# An antibody Fv at the surface of pseudouridine synthase

The starting design was an antibody Fv, a pair of heavy and light variable domains, set against the helices and loops of a pseudouridine synthase. All structures and binding outcomes here came from computation, not experiment.

Target: MPHLRFRAVDPQTVQTLSKPLIDELKPLMDCPREDFTFEYIYSTFFHEGEVSSAYPFVEVLWFDRGQEVQDAVAKVVTSQVRGVIGEDVDVAVIFTALDAKGYYDNGEHY

Starting design: VH: EVQLVESGGGLVQPGGSLRLSCAASGYTNTFIYNHWVRQAPGKGLEWVARVYLEDGEASYNQKFKGRFTLSVDNSKNTAYLQMNSLRAEDTAVYYCARLALNWWGQGTLVTVSS VL: DIQMTQSPSSLSASVGDRVTITCRSSQSLKEPYGSDSLHWYQQKPGKAPKLLIYTASRLRSGVPSRFSGSGSGTDFTLTISSLQPEDFATYFCSQSKQDPWTFGQGTKVEIK

Predicted complex (target, then binder):
């Protein structure tokens, strides 16, 4: 259940990334390829009453695998996003560790 | 701190059976594989099998021809390797490992001898 | 099965030496979209293996920067830029591209 949400990354870029990201992240996460989800989220950024520059903002929803894996995933995601949209782009990656009892699938929690 | 502790190794005669256990502590995530890897004395490493802890689905090295079966008891955070019809060539240290062989236990020795 | 062949089987070296170990697979380890499913492990006597490098070139957190991996497809290299006393061990490559996962036969690095 790694679920990646992409803001300020266009849908074609998310589509492109969804292939190499599985190949790069599966060795780190050690789970079935079917568990990965890549979601595009449309967003508009604001600052001081104006539309502002957006920056790639990637949220990783997952069941925790420790800091070492988290650091590695953040580096992979950052590198992959930059590989498509530019090496000088700022990329934010955040992690939301899920509790199994708080995650319901078809009405039942894990 | 994550720990994997194998148990259940020992001396067994050819044709016998053993069940190995891999008890985990410090980590309760079931959305990962538990792997078994063995190493015969003085030899290299051999991947045996893996099981997805969430659903109990297992994949095996076909070399073992259905003699080995993996199972999971998530209430005890424990994975099992049932070994049947043991042969002398099954003599090895058996390791459990998680996160694509990133976390390893200390191993448990299985000796198959008359 | 994908065969993994390491070279050399053993080597002797002094502290400070640059050490190079090669691994060759019988089939390409590149995933459809550019990843190589090749990993390197270190094993000391009586201990479990320890992951050093994953996906050919990515250094595991906490592994010293003197370790590096390179290569793609079927030919891969582990390099230790300046050998330290704690690096005397056996090194294995492995592949995770297809079942069964397989290992090279190992390379023993000994003090000269």
């Amino acid at each position: 259940m790694p679920h990646l949400r992409f803001r300020a990354v266009d849908p074609q870029t998310v589509q492109t990334l969804s292939k190499p990201l599985i190949d790069e992240l599966k060795p780190l996460m050690d789970c079935p390829r079917e568990d990965f989800t890549f979601e595009y989220i449309y967003s508009t950024f604001f600052h001081e009453g104006e539309v502002s520059s957006a920056y790639p903002f990637v949220e990783v929803l997952w069941f925790d695998r420790g800091q070492e894996v988290q650091d590695a995933v953040a580096k992979v995601v950052t590198s992959q996003v930059r590989g498509v949209i530019g090496e000088d782009v700022d990329v934010a990656v955040i992690f939301t560790a899920l509790d199994a009892k708080g995650y319901y699938d078809n009405g039942e929690h894990y | 701190e994550v720990q994997l502790v194998e148990s259940g190794g020992g001396l067994v005669q050819p044709g016998g059976s053993l069940r190995l256990s891999c008890a985990a502590s410090g980590y309760t995530n079931t959305f990962i594989y538990n792997h078994w890897v063995r190493q015969a004395p003085g030899k290299g490493l051999e991947w045996v099998a893996r099981v997805y802890l969430e659903d109990g689905e297992a994949s095996y090295n076909q070399k073992f021809k259905g003699r080995f079966t993996l199972s999971v008891d998530n209430s005890k955070n424990t994975a099992y390797l049932q070994m049947n019809s043991l042969r002398a060539e099954d003599t090895a240290v058996y390791y459990c490992a998680r996160l694509a062989l990133n976390w390893w236990g200390q191993g448990t020795l299985v000796t198959v001898s008359s | 099965d994908i065969q993994m062949t390491q070279s050399p089987s053993s080597l002797s070296a002094s502290v400070g030496d640059r050490v190079t170990i090669t691994c060759r697979s019988s089939q390409s380890l590149k995933e459809p979209y550019g990843s190589d499913s090749l990993h390197w492990y270190q094993q000391k006597p009586g201990k479990a293996p320890k992951l050093l490098i994953y996906t050919a070139s990515r250094l595991r957190s906490g592994v010293p920067s003197r370790f590096s991996g390179s290569g793609s497809g079927t030919d891969f290299t582990l390099t230790i830029s300046s050998l330290q006393p704690e690096d005397f061990a056996t090194y294995f490559c492995s592949q995770s591209k297809q079942d069964p996962w397989t290992f090279g036969q190992g390379t023993k690095v000994e003090i000269k």

Numbering runs sequentially along each chain. Binder residues are labelled heavy or light, and all others belong to the target.

The heavy chain covered the target's loops. Heavy His35 and the backbones of heavy Tyr33, Leu99 and Ala100 hydrogen-bonded to target Asp30, while heavy Phe31 lay against target Phe63 and Tyr110. The light chain faced the helices carrying Glu24 and Glu68.

## Around target Asp30 and the neighbouring helix

Heavy Leu99Phe changed a CDR-H3 residue that bonded to Asp30 and rested against Arg65. The modelled interface was plausibly far less stable. No reliable pose emerged, perhaps because the ring was too bulky for this spot.

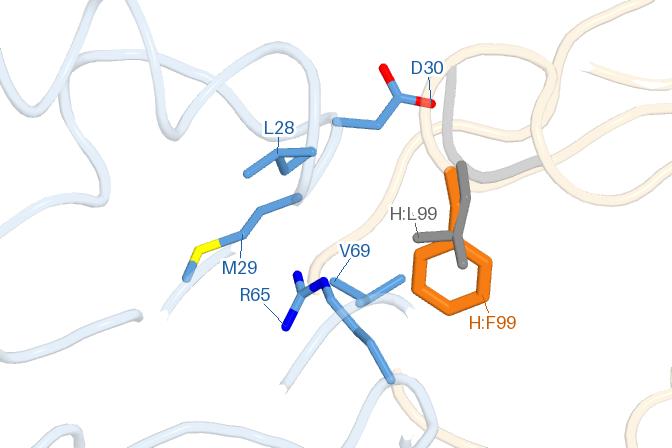
Heavy Leu99Phe, old side chain gray and new orange, with target Leu28, Met29, Asp30, Arg65 and Val69 in blue. Dashes in these pictures mark polar contacts in a single prediction; some don't hold up in repeat predictions, and the text doesn't count them.

Light Glu31Leu + Tyr33Phe + Ser35Gly altered CDR-L1, where the glutamate sat beside Asp23, the tyrosine covered Lys19 and Pro20, and the serine bonded to Glu24. Predicted association seemed to deteriorate sharply. The binder could not be placed with confidence, leaving the cause unresolved.

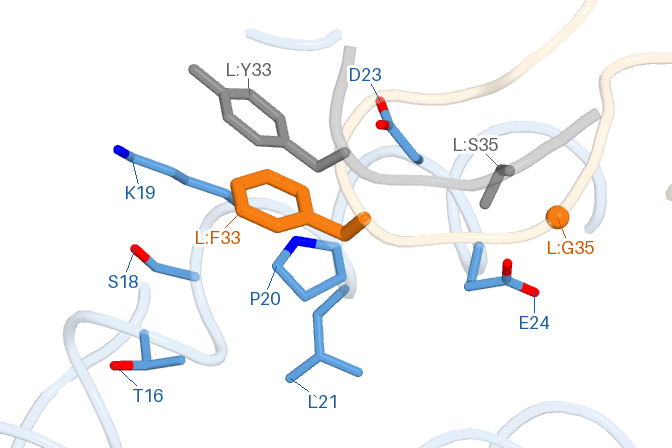
Light Tyr33Phe + Ser35Gly, laid onto the earlier pose, near target Lys19, Pro20, Asp23 and Glu24.

Light Tyr54Leu replaced a framework residue touching Leu28. This variant was predicted to bind better and became the best design so far. Leucine kept the contact, suggesting that a smaller aliphatic side chain suited this hydrophobic patch.

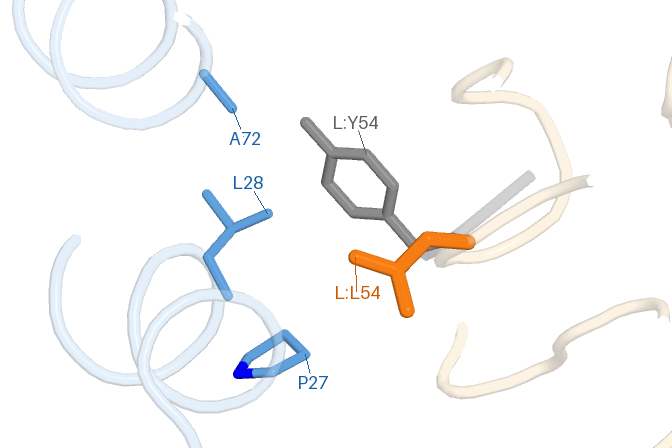
Light Tyr54Leu with target Pro27, Leu28 and Ala72.

Heavy Phe31His + light Tyr33Ser changed two aromatics, the first now against Met1, Phe63 and Tyr110, the second against Lys19 and Pro20. The computed interface was plausibly far more stable, and both mutations were kept. Histidine preserved the old contacts, while serine hydrogen-bonded to Glu24 and touched Val76. That new polar pairing may explain the gain, though neither mutation was tested alone.

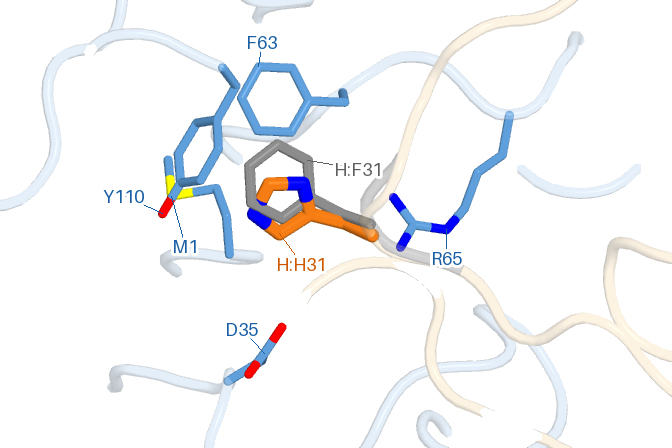
Heavy Phe31His with target Met1, Phe63, Arg65 and Tyr110.

## The light loops and the target helices

Light Gln98Glu added a charge at a CDR-L3 position with no lasting target contact. Predicted association seemed to hold. Glutamate found no partner either, and was not kept.

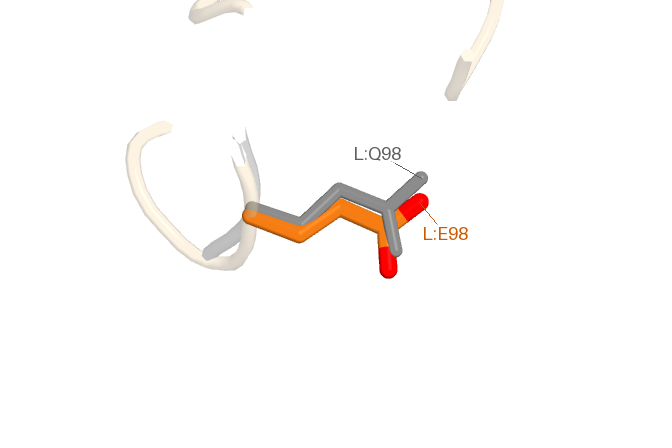
Light Gln98Glu, with no target residue close enough to draw.

Heavy Asn102Lys + light Ser35Leu replaced an unengaged CDR-H3 asparagine and a serine bonded to Glu24. The variant was predicted to bind worse. Lysine formed a salt bridge with Glu68 and bonded to the Arg65 backbone, while leucine traded the serine's hydrogen bond for contact with Ala72 and Val76, possibly a poor exchange.

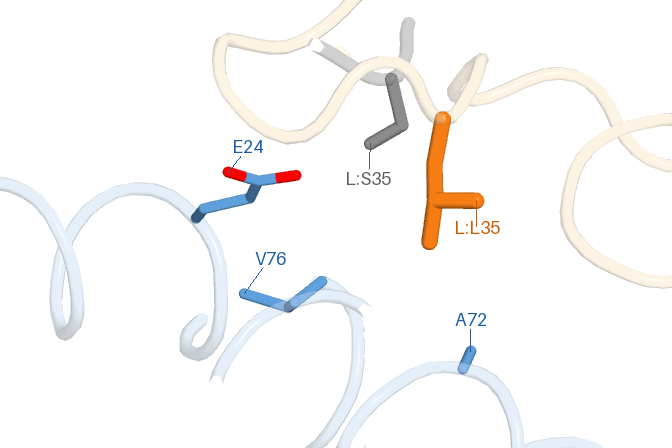
Light Ser35Leu with target Glu24, Ala72 and Val76.

Light Ser35Leu alone replaced that same partner of Glu24. The modelled interface was plausibly less stable. Leucine only grazed Glu24, Lys75 and Val76, apparently adding bulk with little useful packing.

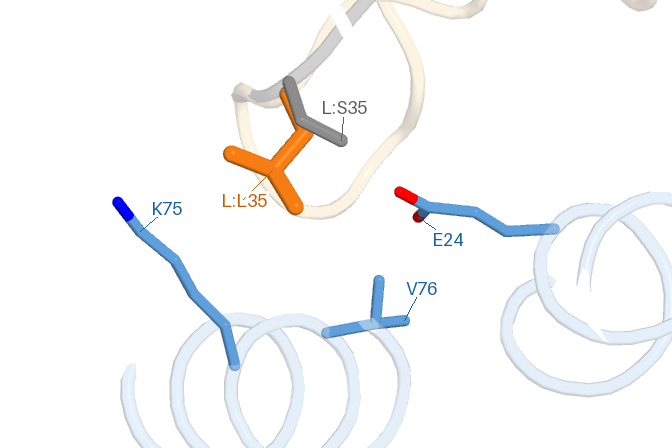
Light Ser35Leu with target Glu24, Lys75 and Val76.

Light Glu31Gly + Ser35Leu + Arg58Ile combined that leucine with the removal of two charges, a glutamate beside Glu24 and an arginine that lay on Asp71 and Ala72 near Lys75. Computed association seemed to hold, and the variant was set aside. Isoleucine spread across Glu68, Asp71, Ala72 and Lys75. Relief of like-charge repulsion may have offset the leucine's cost.

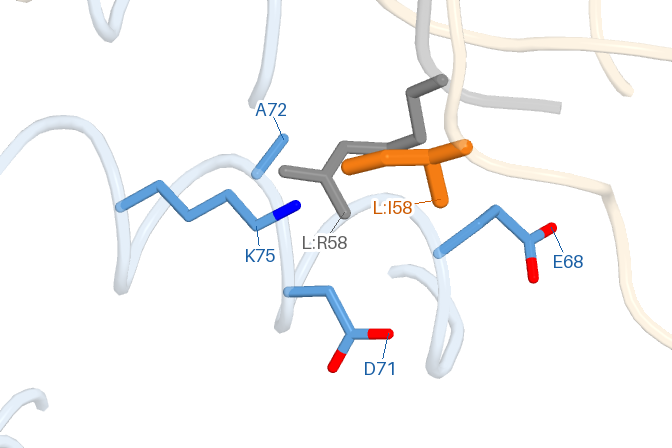
Light Arg58Ile with target Glu68, Asp71, Ala72 and Lys75.

Light Gly34Ser added a side chain at a CDR-L1 position without steady target contact. The variant was predicted to bind far worse. Serine made no steady contact either, so direct interactions explained little. The loop may need a backbone shape that glycine adopts more easily.

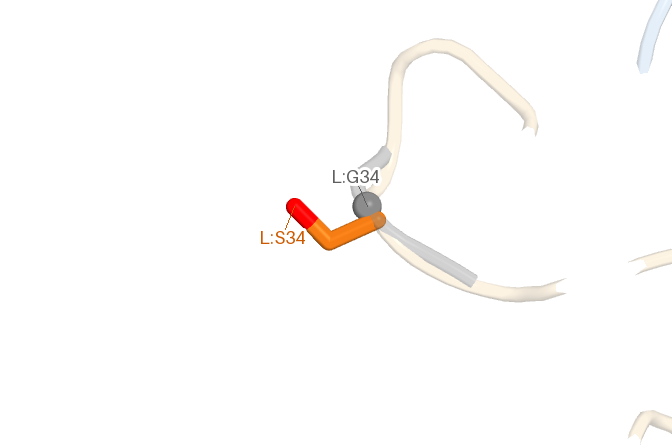
Light Gly34Ser, with no target residue close enough to draw.

## The heavy loops and the edges of the site

Heavy Tyr27Glu + light Arg58Ile replaced a tyrosine bonded to the Asp64 backbone, along with the arginine near Lys75. The modelled interface was plausibly less stable. Isoleucine again lay along the helix, but glutamate made no lasting contact. Losing the tyrosine's bond and introducing an acid near Asp64 were possible costs.

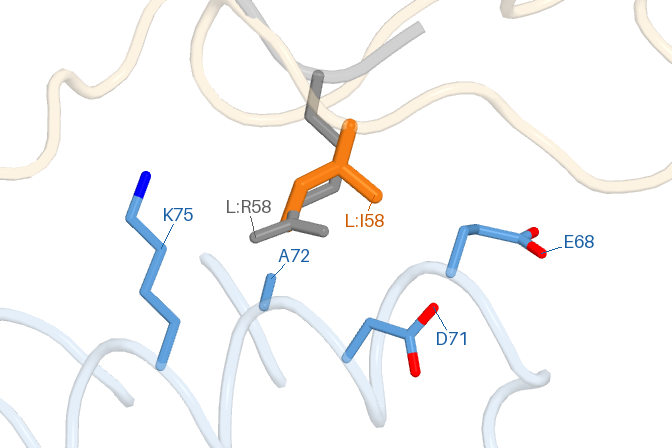
Light Arg58Ile beside target Glu68, Asp71, Ala72 and Lys75.

Heavy Tyr52Lys + light Ser35Thr changed a tyrosine that covered Cys31 and Pro32 and bonded to Asp35, plus the serine at Glu24. Predicted association seemed to deteriorate greatly. Lysine formed a salt bridge with Asp35 but packed less broadly, threonine touched Glu24 without bonding, and some Asp30 contacts disappeared. A charge pair apparently could not cover those losses.

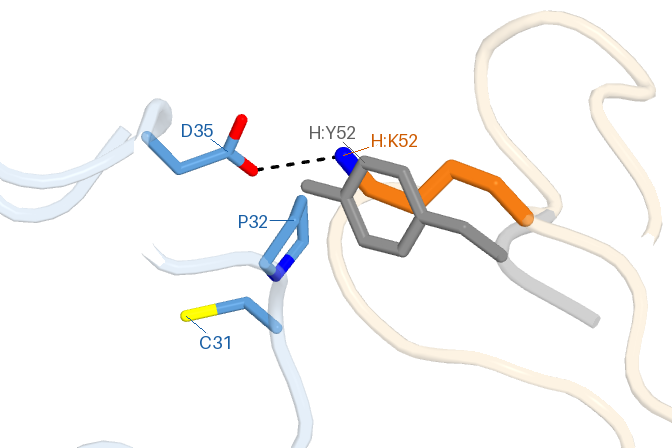
Heavy Tyr52Lys with target Cys31, Pro32 and Asp35.

Heavy Asn102Lys + light Asp36Asn + light Arg58Ile changed two residues without steady partners and the arginine near Lys75. The variant was expected to bind about the same and was not kept. Lysine reached Arg65 and Glu68, isoleucine met the helix, and the new asparagine stayed unengaged. Packing lost elsewhere may have cancelled the gains.

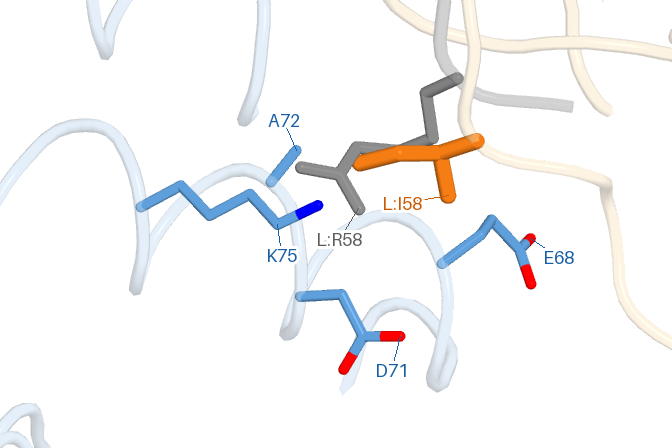
Light Arg58Ile near target Glu68, Asp71, Ala72 and Lys75.

Heavy Tyr33Leu + light Ser35Gln + light Ser96Tyr replaced the ring lying over Asp30, Cys31 and Pro32, the serine bonded to Glu24, and a serine grazing Pro27. The computed interface was plausibly far less stable. No dependable pose was found, and either the lost ring or the enlarged light-chain residues could have been responsible.

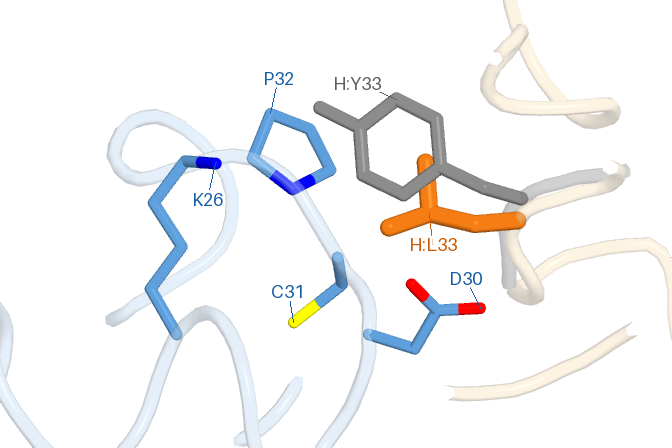
Heavy Tyr33Leu, laid onto the earlier pose, with target Lys26, Asp30, Cys31 and Pro32.

Heavy His31Phe + heavy Glu54Lys + light Ser96Gly restored the phenylalanine beside Phe63, reversed a charge against Tyr110 and trimmed the serine near Pro27. Predicted association seemed to deteriorate severely. All three positions kept their contacts and phenylalanine added Tyr103, so local packing offered no explanation, although heavy Tyr33 lost a bond to Asp30.

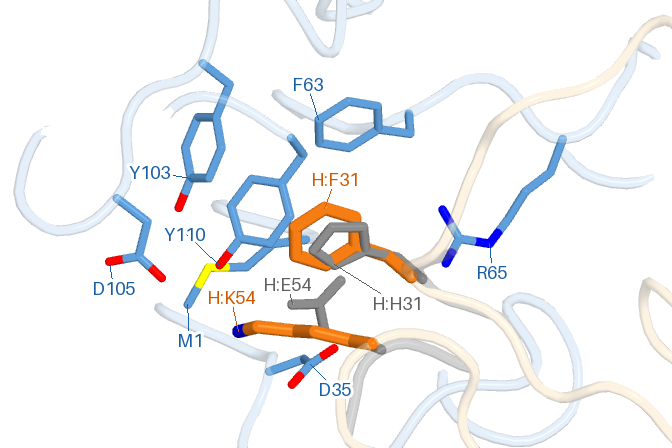
Heavy His31Phe + Glu54Lys with target Met1, Phe63, Arg65, Tyr103 and Tyr110.

Heavy Thr30Gly + heavy Glu54Leu + light Ser61Ala changed an unengaged threonine, the glutamate against Tyr110 and a serine touching Glu68. The variant was predicted to bind much as before and was left behind. Leucine still met Tyr110 and alanine retained a backbone bond to Glu68, suggesting that the original polar side chains were dispensable.

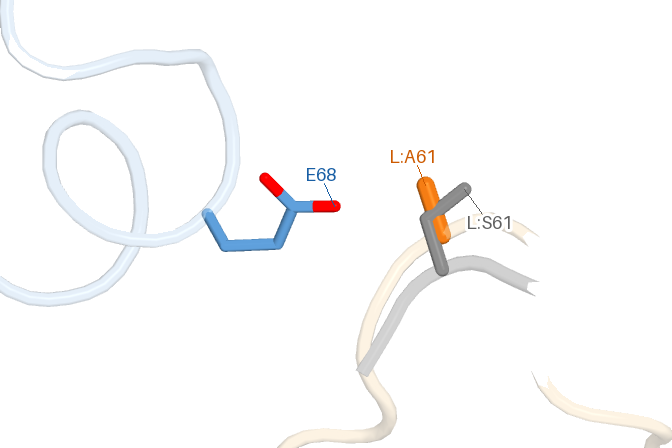
Light Ser61Ala with target Glu68.

## Across target Glu24, Asp30 and Glu68

Heavy Tyr33Ser + light Pro32Tyr + light Arg60His replaced the ring over the Asp30 loop, a proline against Pro20 and Gln80, and an arginine paired with Glu68. The modelled interface was plausibly much less stable. Serine kept the backbone bonds but lost the packing, histidine gave up the salt bridge, and the new tyrosine reached Lys19, Pro20 and Asp23. Either loss could have contributed.

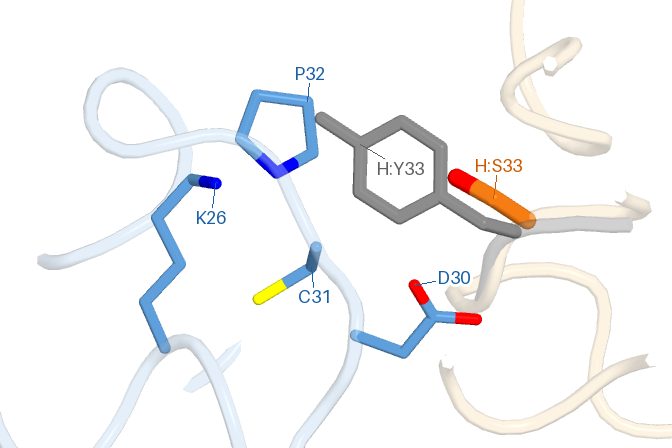
Heavy Tyr33Ser with target Lys26, Asp30, Cys31 and Pro32.

Heavy Asn102Lys + light Glu31Gly + light Arg58Ile changed the unengaged CDR-H3 asparagine, the glutamate beside Glu24 and the arginine near Lys75. Predicted association seemed to improve, and all three were kept. Lysine engaged Arg65 and Glu68, isoleucine lay along the helix, and glycine removed an acid from beside Glu24, although light Ser35 lost its bond there. Each mutation had appeared in a variant that brought no gain, so better charge matching probably paid off only in suitable company.

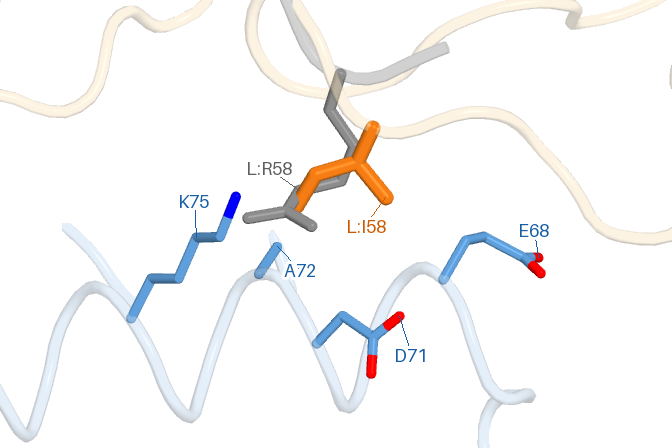
Light Arg58Ile alongside target Glu68, Asp71, Ala72 and Lys75.

## What this target wants from a binder

That variant was the best overall, with a confidently modelled interface and far better predicted binding than the start. It carried heavy Phe31His + Asn102Lys and light Glu31Gly + Tyr33Ser + Tyr54Leu + Arg58Ile.

Final design: VH: EVQLVESGGGLVQPGGSLRLSCAASGYTNTHIYNHWVRQAPGKGLEWVARVYLEDGEASYNQKFKGRFTLSVDNSKNTAYLQMNSLRAEDTAVYYCARLALKWWGQGTLVTVSS VL: DIQMTQSPSSLSASVGDRVTITCRSSQSLKGPSGSDSLHWYQQKPGKAPKLLILTASILRSGVPSRFSGSGSGTDFTLTISSLQPEDFATYFCSQSKQDPWTFGQGTKVEIK

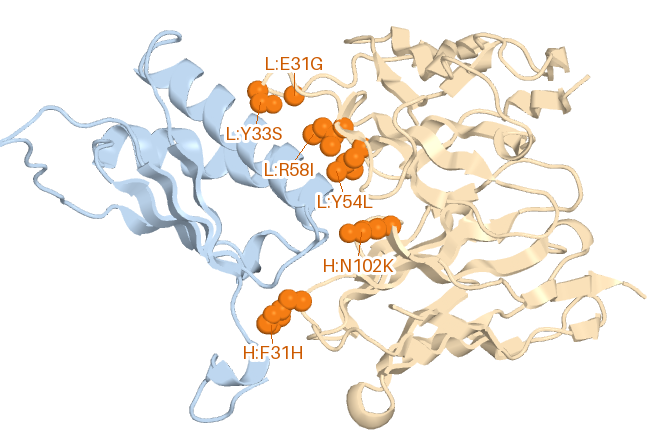
The final complex, target pale blue and binder pale orange, with side chains that differ from the start as orange spheres.

The predictions favored surrounding target Asp30 with hydrogen bonds from heavy His35 and the heavy-chain backbone, with the rings of heavy Tyr33 and Tyr52 covering target Cys31 and Pro32. Nearby, the preferred combination placed heavy His31 against target Phe63 and Tyr110, and the positive charge of heavy Lys102 at target Glu68.

Along the helices, they favored small, polar light Ser33 at target Glu24 and aliphatic side chains at light 54 and 58, without like charges facing target Glu24 or Lys75.

They argued most directly against phenylalanine at heavy 99, leucine at light 35 and serine in place of light Gly34. Variants that replaced heavy Tyr27, Tyr33 or Tyr52 also fared poorly, though always alongside other mutations. Extra contacts alone did not guarantee better predicted binding.